Editing a nanobody against a YolD-like family protein from Cohnella

Target sequence: MRDGSEGKARGDSEFPGLDPQVWEEILRVLLESYGHQTEARFQLYDPFEDCAVIGVVERVDPYNRTFTVDGERFKMVDIIGATVV

Starting nanobody, numbered sequentially along the chain: EVQLVESGGGVVQPGRSLRLSCAASGFTSLLPVDHWVRQAPGKGLEWIGNILVSIGTDYNPSLKSLVTISRDDSTNTLYLQMNSLRAEDTAIYYCARIEFGLFGPPTEYWGKGTLVTVSS

Co-folded model of the target and the binder:
Amino acid sequence: MRDGSEGKARGDSEFPGLDPQVWEEILRVLLESYGHQTEARFQLYDPFEDCAVIGVVERVDPYNRTFTVDGERFKMVDIIGATVV
Amino acid sequence: EVQLVESGGGVVQPGRSLRLSCAASGFTSLLPVDHWVRQAPGKGLEWIGNILVSIGTDYNPSLKSLVTISRDDSTNTLYLQMNSLRAEDTAIYYCARIEFGLFGPPTEYWGKGTLVTVSS
């Protein structure tokens, strides 16, 4: 039974780019929010809508590549921008 | 690329404390998780704990009352404090850095280890 290729096929050709400077800033904001309980805004990739999550990062799971805000888990691969509020 | 060098090992008497250091060199923009792992003679690898940056620590439950992991960002150095050492703590102690990007398997860097011998 096969189940991993759907996510790869859907998002890979439209991934917003892995400019190292953009990823470095996203990582900095993520860890600052987690470490200092700083409110942050994470712009999430969505092909149809303007999606963002705003809040304090409660948890970071590097192995599953997720983060948690307001009890909801999000994928790091979906972040296309991040700023401190 | 990252290089890791452990130091601080040696012979120590039971009941004493010891602090190990792991100096990291090289630069990366990936998400780093630093680990301490040990291997006693004739045994497999035993995970001691990890630290995400300098804040988020997690420990092997069987060891958490005996060890503390910390990191000094200004010197890029990871530390392992071990207390109340016993003979069964004799092992080669390794530091490892696991770096996560957005895709694919993480990149692992390992030090060569430092030997701790707990003996009278």

All structures and binding effects described here are computed predictions, not measurements.

1. Q: Is the G101P, F103G variant predicted to bind worse than the template, the best design so far?

A: Yes, worse. Neither the starting nanobody nor this CDR3 variant can be placed reliably on the target, so contacts cannot explain the difference. The start remains the template.

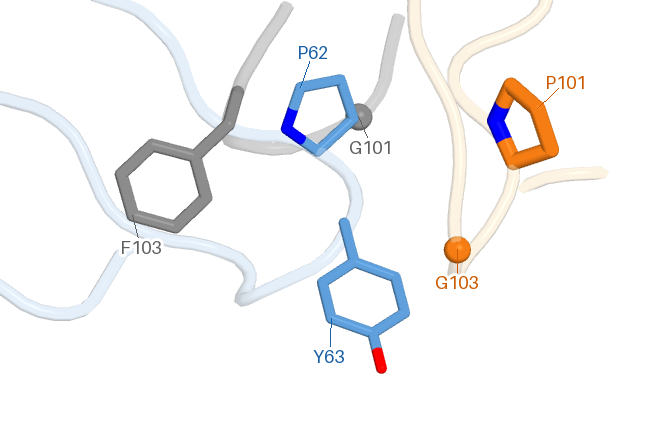
G101P and F103G near target P62 and Y63, with the old binder laid onto the new pose, old side chains gray, new ones orange and target residues blue. In every panel, a dashed line is a polar contact in that particular model; the description keeps to bonds found in a majority of the models.

2. Q: Is I98E predicted to enhance affinity, reduce it or leave it unchanged?

A: To enhance it greatly. The binder now has a credible pose, in which E98 in CDR3 lies against target Y63 and hydrogen-bonds to it. Isoleucine's side chain cannot accept a hydrogen bond, which probably explains the advantage of glutamate. This variant becomes the template.

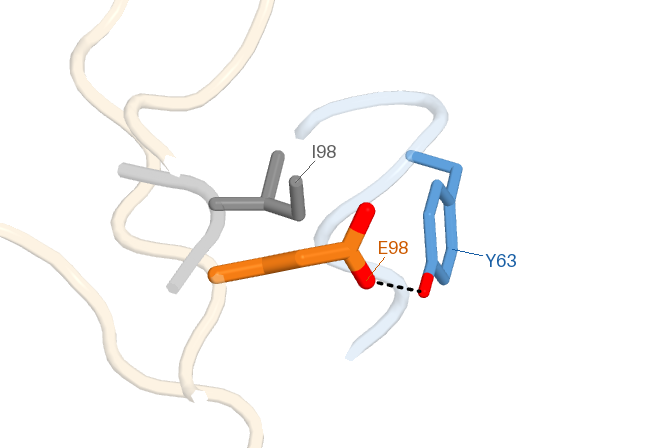
I98E beside target Y63.

3. Q: Do G56S and G101E strengthen the binder's modelled hold?

A: Yes, greatly. In CDR2, G56 only grazes target Y34, whereas S56, with its small hydroxyl side chain, packs and hydrogen-bonds there. Position 101 in CDR3 keeps its backbone hydrogen bond to target R65. The pose shifts: binder L30 takes over from S29 on target E24 and also reaches L27, binder L52 moves from target Y34 to P62, and binder F103 loses its backbone bond to target R65. Either edit could drive the gain, and both enter the template.

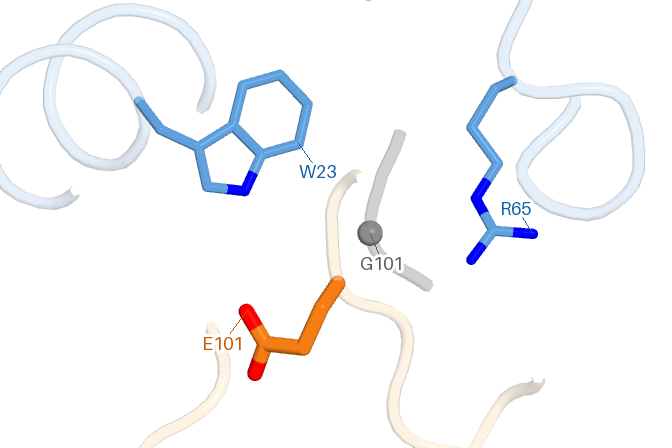
G101E with target W23 and R65.

4. Q: Is the F100I variant expected to bind the target worse?

A: Yes, worse. Both side chains at this CDR3 position meet target P62 and Y63, so the contacts alone do not explain it. A flat phenyl ring may fit those two rings better than a branched chain does. The template keeps F100.

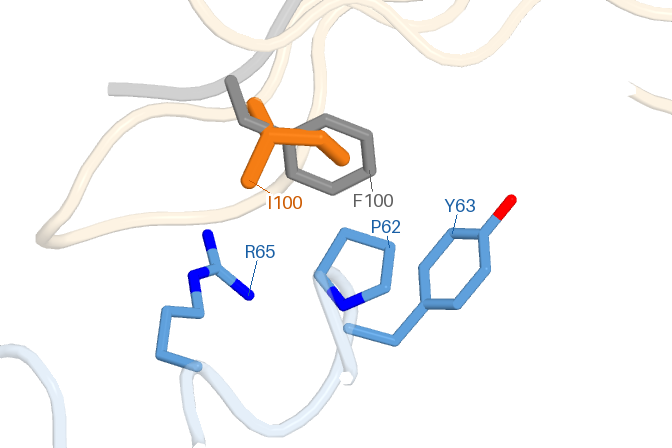
F100I with target P62, Y63 and R65.

5. Q: If we swap in V53G and T107I, does the predicted hold change?

A: Yes, it weakens sharply. V53 in CDR2 rests on target L31; glycine gives up that hydrophobic contact, and the pose shifts. Position 107 in CDR3 has no lasting contact before or after, making V53G the likelier cause, though it is not tested alone. Neither edit is kept.

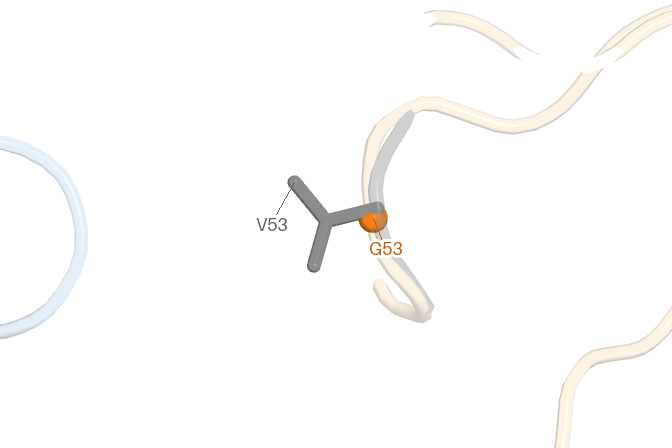
V53G, with the old binder laid onto the new pose and no target residue near enough to draw.

6. Q: Is the I55G, E101T variant worse than the template in predicted binding?

A: Yes, far worse. In the template, I55 in CDR2 covers target Y34 and G35, and the backbone of E101 bonds to target R65. The variant has no dependable pose. Removing isoleucine's hydrophobic bulk is a plausible cause, but E101T may contribute. The template stands.

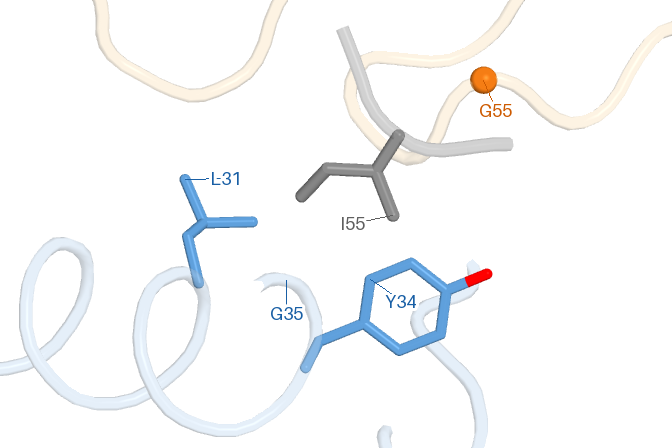
I55G with target L31, Y34 and G35.

7. Q: Is the pair E98V, L102F computed to be affinity-enhancing, affinity-reducing or neutral?

A: Strongly affinity-reducing in the prediction. V98 loses the hydrogen bond to target Y63 and hardly reaches it. L102 in CDR3 nestles among target L18, W23, M76 and V77, while the stiffer F102 retains only L18 and W23. Binder V33 and H35 pick up target Y63, and binder L52 regains target Y34, apparently without compensating. Both edits are dropped.

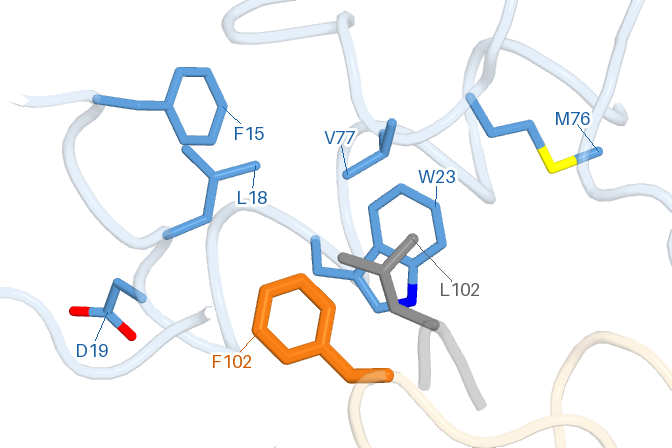
L102F with target F15, L18, D19, W23, M76 and V77.

8. Q: Do I55V and G104D strengthen predicted binding?

A: No, they weaken it greatly. V55 still meets target Y34 and G35, and position 104 in CDR3 keeps its backbone bond to target R65. Binder L52 replaces S56 in packing against target Y34. These modest changes do not explain so large a loss; valine may fill the space less well, or the loop may need glycine's flexibility. The template is unchanged.

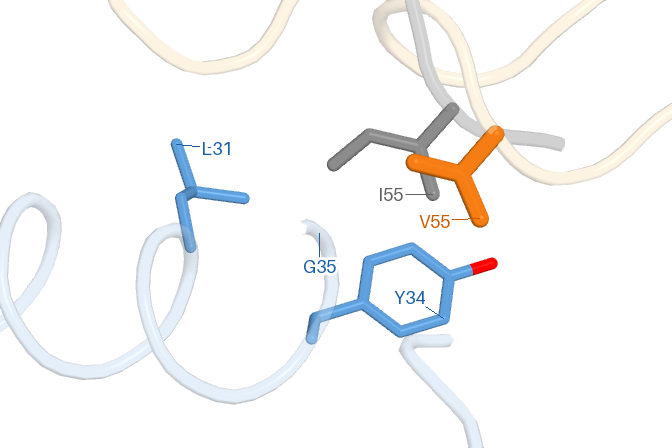
I55V with target L31, Y34 and G35.

9. Q: Is the S56L, F103V variant expected to bind worse?

A: Yes, much worse. L56 still leans on target Y34 but lacks serine's hydrogen-bonding hydroxyl. F103 reaches target V77, whereas the shorter valine only brushes target R65. Either loss could matter, and neither edit carries forward.

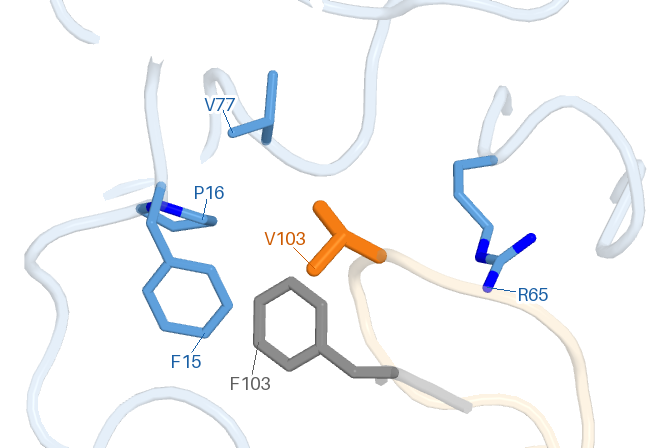
F103V with target F15, P16, R65 and V77.

10. Q: With L30I and V33L swapped in, does the modelled binder hold on any differently?

A: Yes, its predicted hold is weaker. Both edits lie in CDR1. Position 30 stays against target E24 and L27, while position 33 trades target P62 for Y63. All these binder side chains are hydrophobic, so shape may be the issue. The template stays.

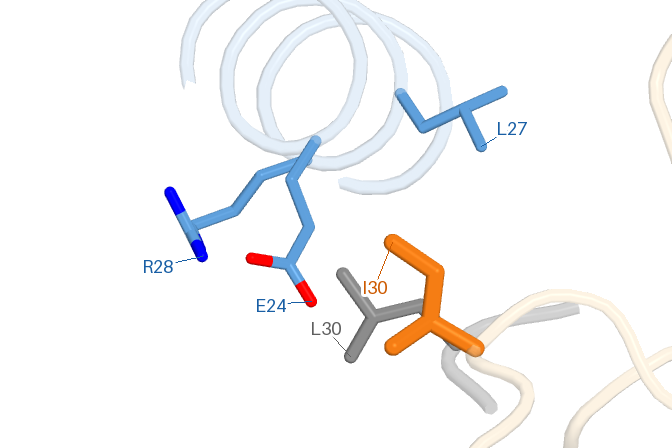
L30I with target E24, L27 and R28.

11. Q: Is the P32Y, L102Q variant predicted to bind worse than the template?

A: No, better. Q102 gives up leucine's contacts with target M76 and V77, keeps L18 and W23, adds G17, and hydrogen-bonds to the backbone of L18. Glutamine may suit a site where backbone lies open beside hydrophobic side chains. Binder L30, L52 and F100 gain target R28, Y34 and R65 respectively, while binder L31 leaves target L31 and binder V33 leaves target P62. Position 32 in CDR1 makes no stable contact either way but could reshape its loop, so the credit belongs to the pair. Both edits join the template.

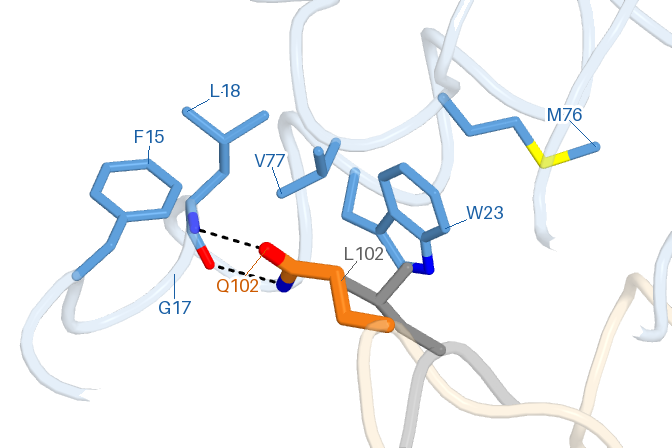
L102Q with target F15, G17, L18, W23, M76 and V77.

12. Q: Do I55L and F100V enhance, reduce or preserve computed affinity?

A: They reduce it greatly. The template's I55 sits against target L31, Y34 and G35, and its F100 against target P62, Y63 and R65. The variant cannot be placed with confidence, perhaps because two hydrophobic patches are disturbed at once. Neither edit is retained.

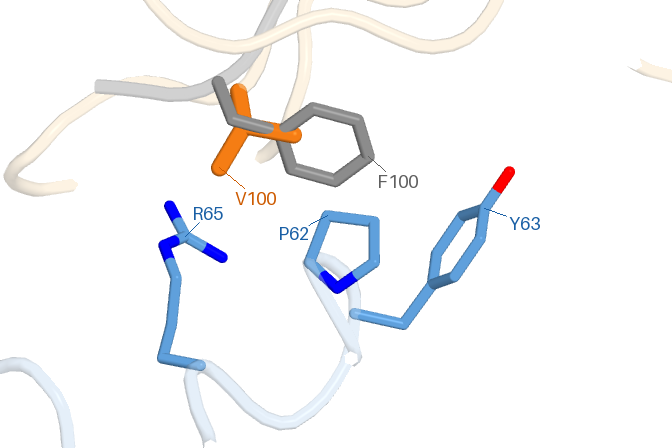
F100V with target P62, Y63 and R65, the variant laid onto the earlier design's pose.

13. Q: Do L52V and F103V tighten the predicted hold?

A: No, they loosen it. L52 in CDR2 spans target Y34, V60 and P62, but valine reaches only P62. F103 touches target F15, G17 and V77, while V103 merely skims target R65. Binder S56 and F100 also lose packing with target Y34 and R65 respectively, although binder V33 regains target P62. The valines seem too short, and the template stands.

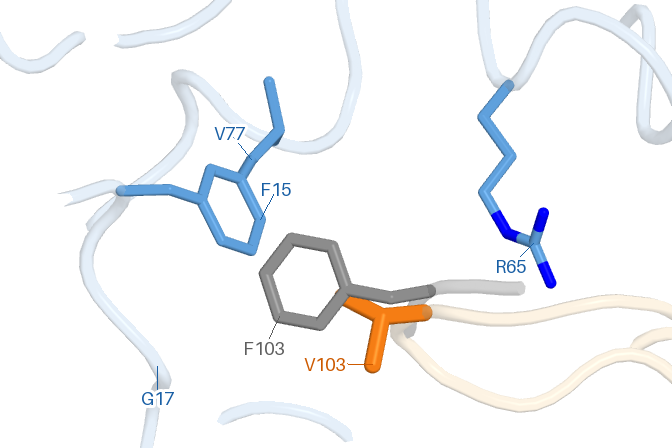
F103V with target F15, G17, R65 and V77.

14. Q: Is the I55G, Q102L variant expected to bind the target worse?

A: Yes, far worse. G55 loses target L31 and G35 and scarcely meets Y34. L102 exchanges target G17 and L18, including the hydrogen bond, for F15, M76, V77 and a backbone bond to R65. Binder L52 also slips off target V60. Since an earlier template accommodates L102, and I55G also appears in round 6, glycine is the stronger suspect. Both edits are discarded.

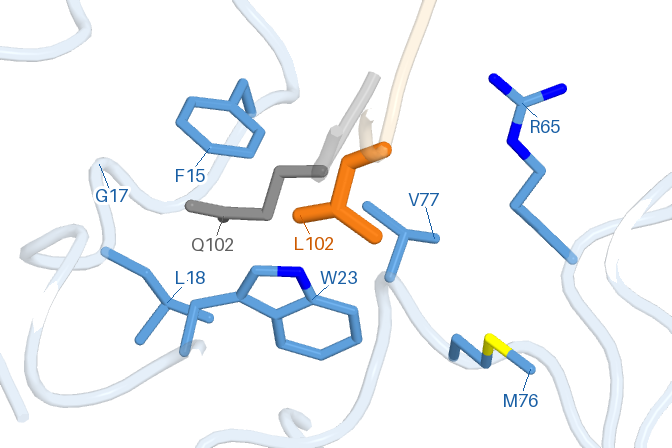
Q102L with target F15, G17, L18, W23, R65, M76 and V77.

15. Q: If we swap in F100V and Q102M, is predicted binding any different?

A: Yes, it is weaker. V100 keeps target P62 but loses Y63 and R65. M102 touches target W23 and V77 and bonds through its backbone to target R65, but lacks glutamine's amide and loses the bond to target L18. The missing ring and the missing amide may both contribute. The template is unchanged.

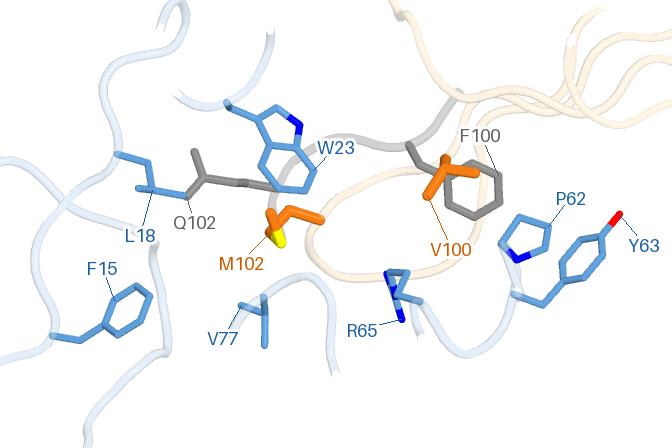
Q102M and F100V with target F15, L18, W23, P62, Y63, R65 and V77.

16. Q: Is the L31V, F100Y variant worse than the template in modelled binding?

A: Yes, far worse. Binder L31 in CDR1 bridges target L27, P62 and M76, whereas valine reaches only L27. Y100 keeps target P62 and Y63 but loses R65, and binder Q102 stops packing against target G17 and L18. The shorter valine, tyrosine's added hydroxyl or both may spoil the fit. Neither edit is kept.

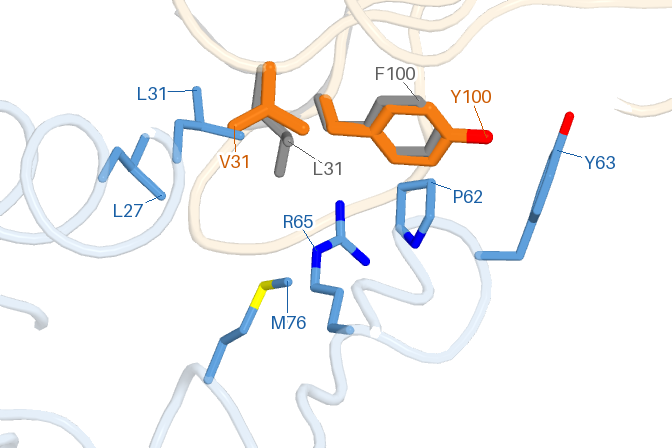
F100Y and L31V with target L27, L31, P62, Y63, R65 and M76.

The best design overall comes from round 11. It carries P32Y, G56S, I98E, G101E and L102Q, and is predicted to bind far better than the start, with a confidently modelled interface.

Final sequence: EVQLVESGGGVVQPGRSLRLSCAASGFTSLLYVDHWVRQAPGKGLEWIGNILVSISTDYNPSLKSLVTISRDDSTNTLYLQMNSLRAEDTAIYYCAREEFEQFGPPTEYWGKGTLVTVSS

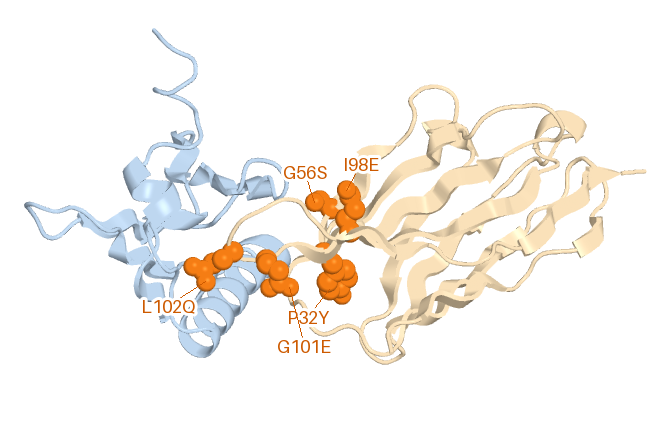
The final complex, with the target pale blue, the binder pale orange and side chains that differ from the start as orange spheres.

The predictions favor hydrophobic packing supported by well-placed hydrogen bonds. The clearest evidence, from single edits, is for glutamate at binder position 98, bonding to target Y63, and phenylalanine at 100, against target P62 and Y63. Paired edits suggest serine at 56 for target Y34 and glutamine at 102 for the backbone of target L18. Binder H35 also bonds to target Y63, and the backbones of E101 and G104 bond to target R65.

Around these, the favored binder has leucines at 30 and 31 near target L27, L52 spanning target Y34, V60 and P62, V53 and I55 on the target helix bearing L31, and F103 against target F15, G17 and V77. The predictions argue against shortening these side chains to valine or glycine, or replacing the hydrogen-bonding residues at 56, 98 and 102 with hydrophobic ones. Even conservative edits such as L30I, I55L and F100Y call for caution, though each is seen only alongside another edit.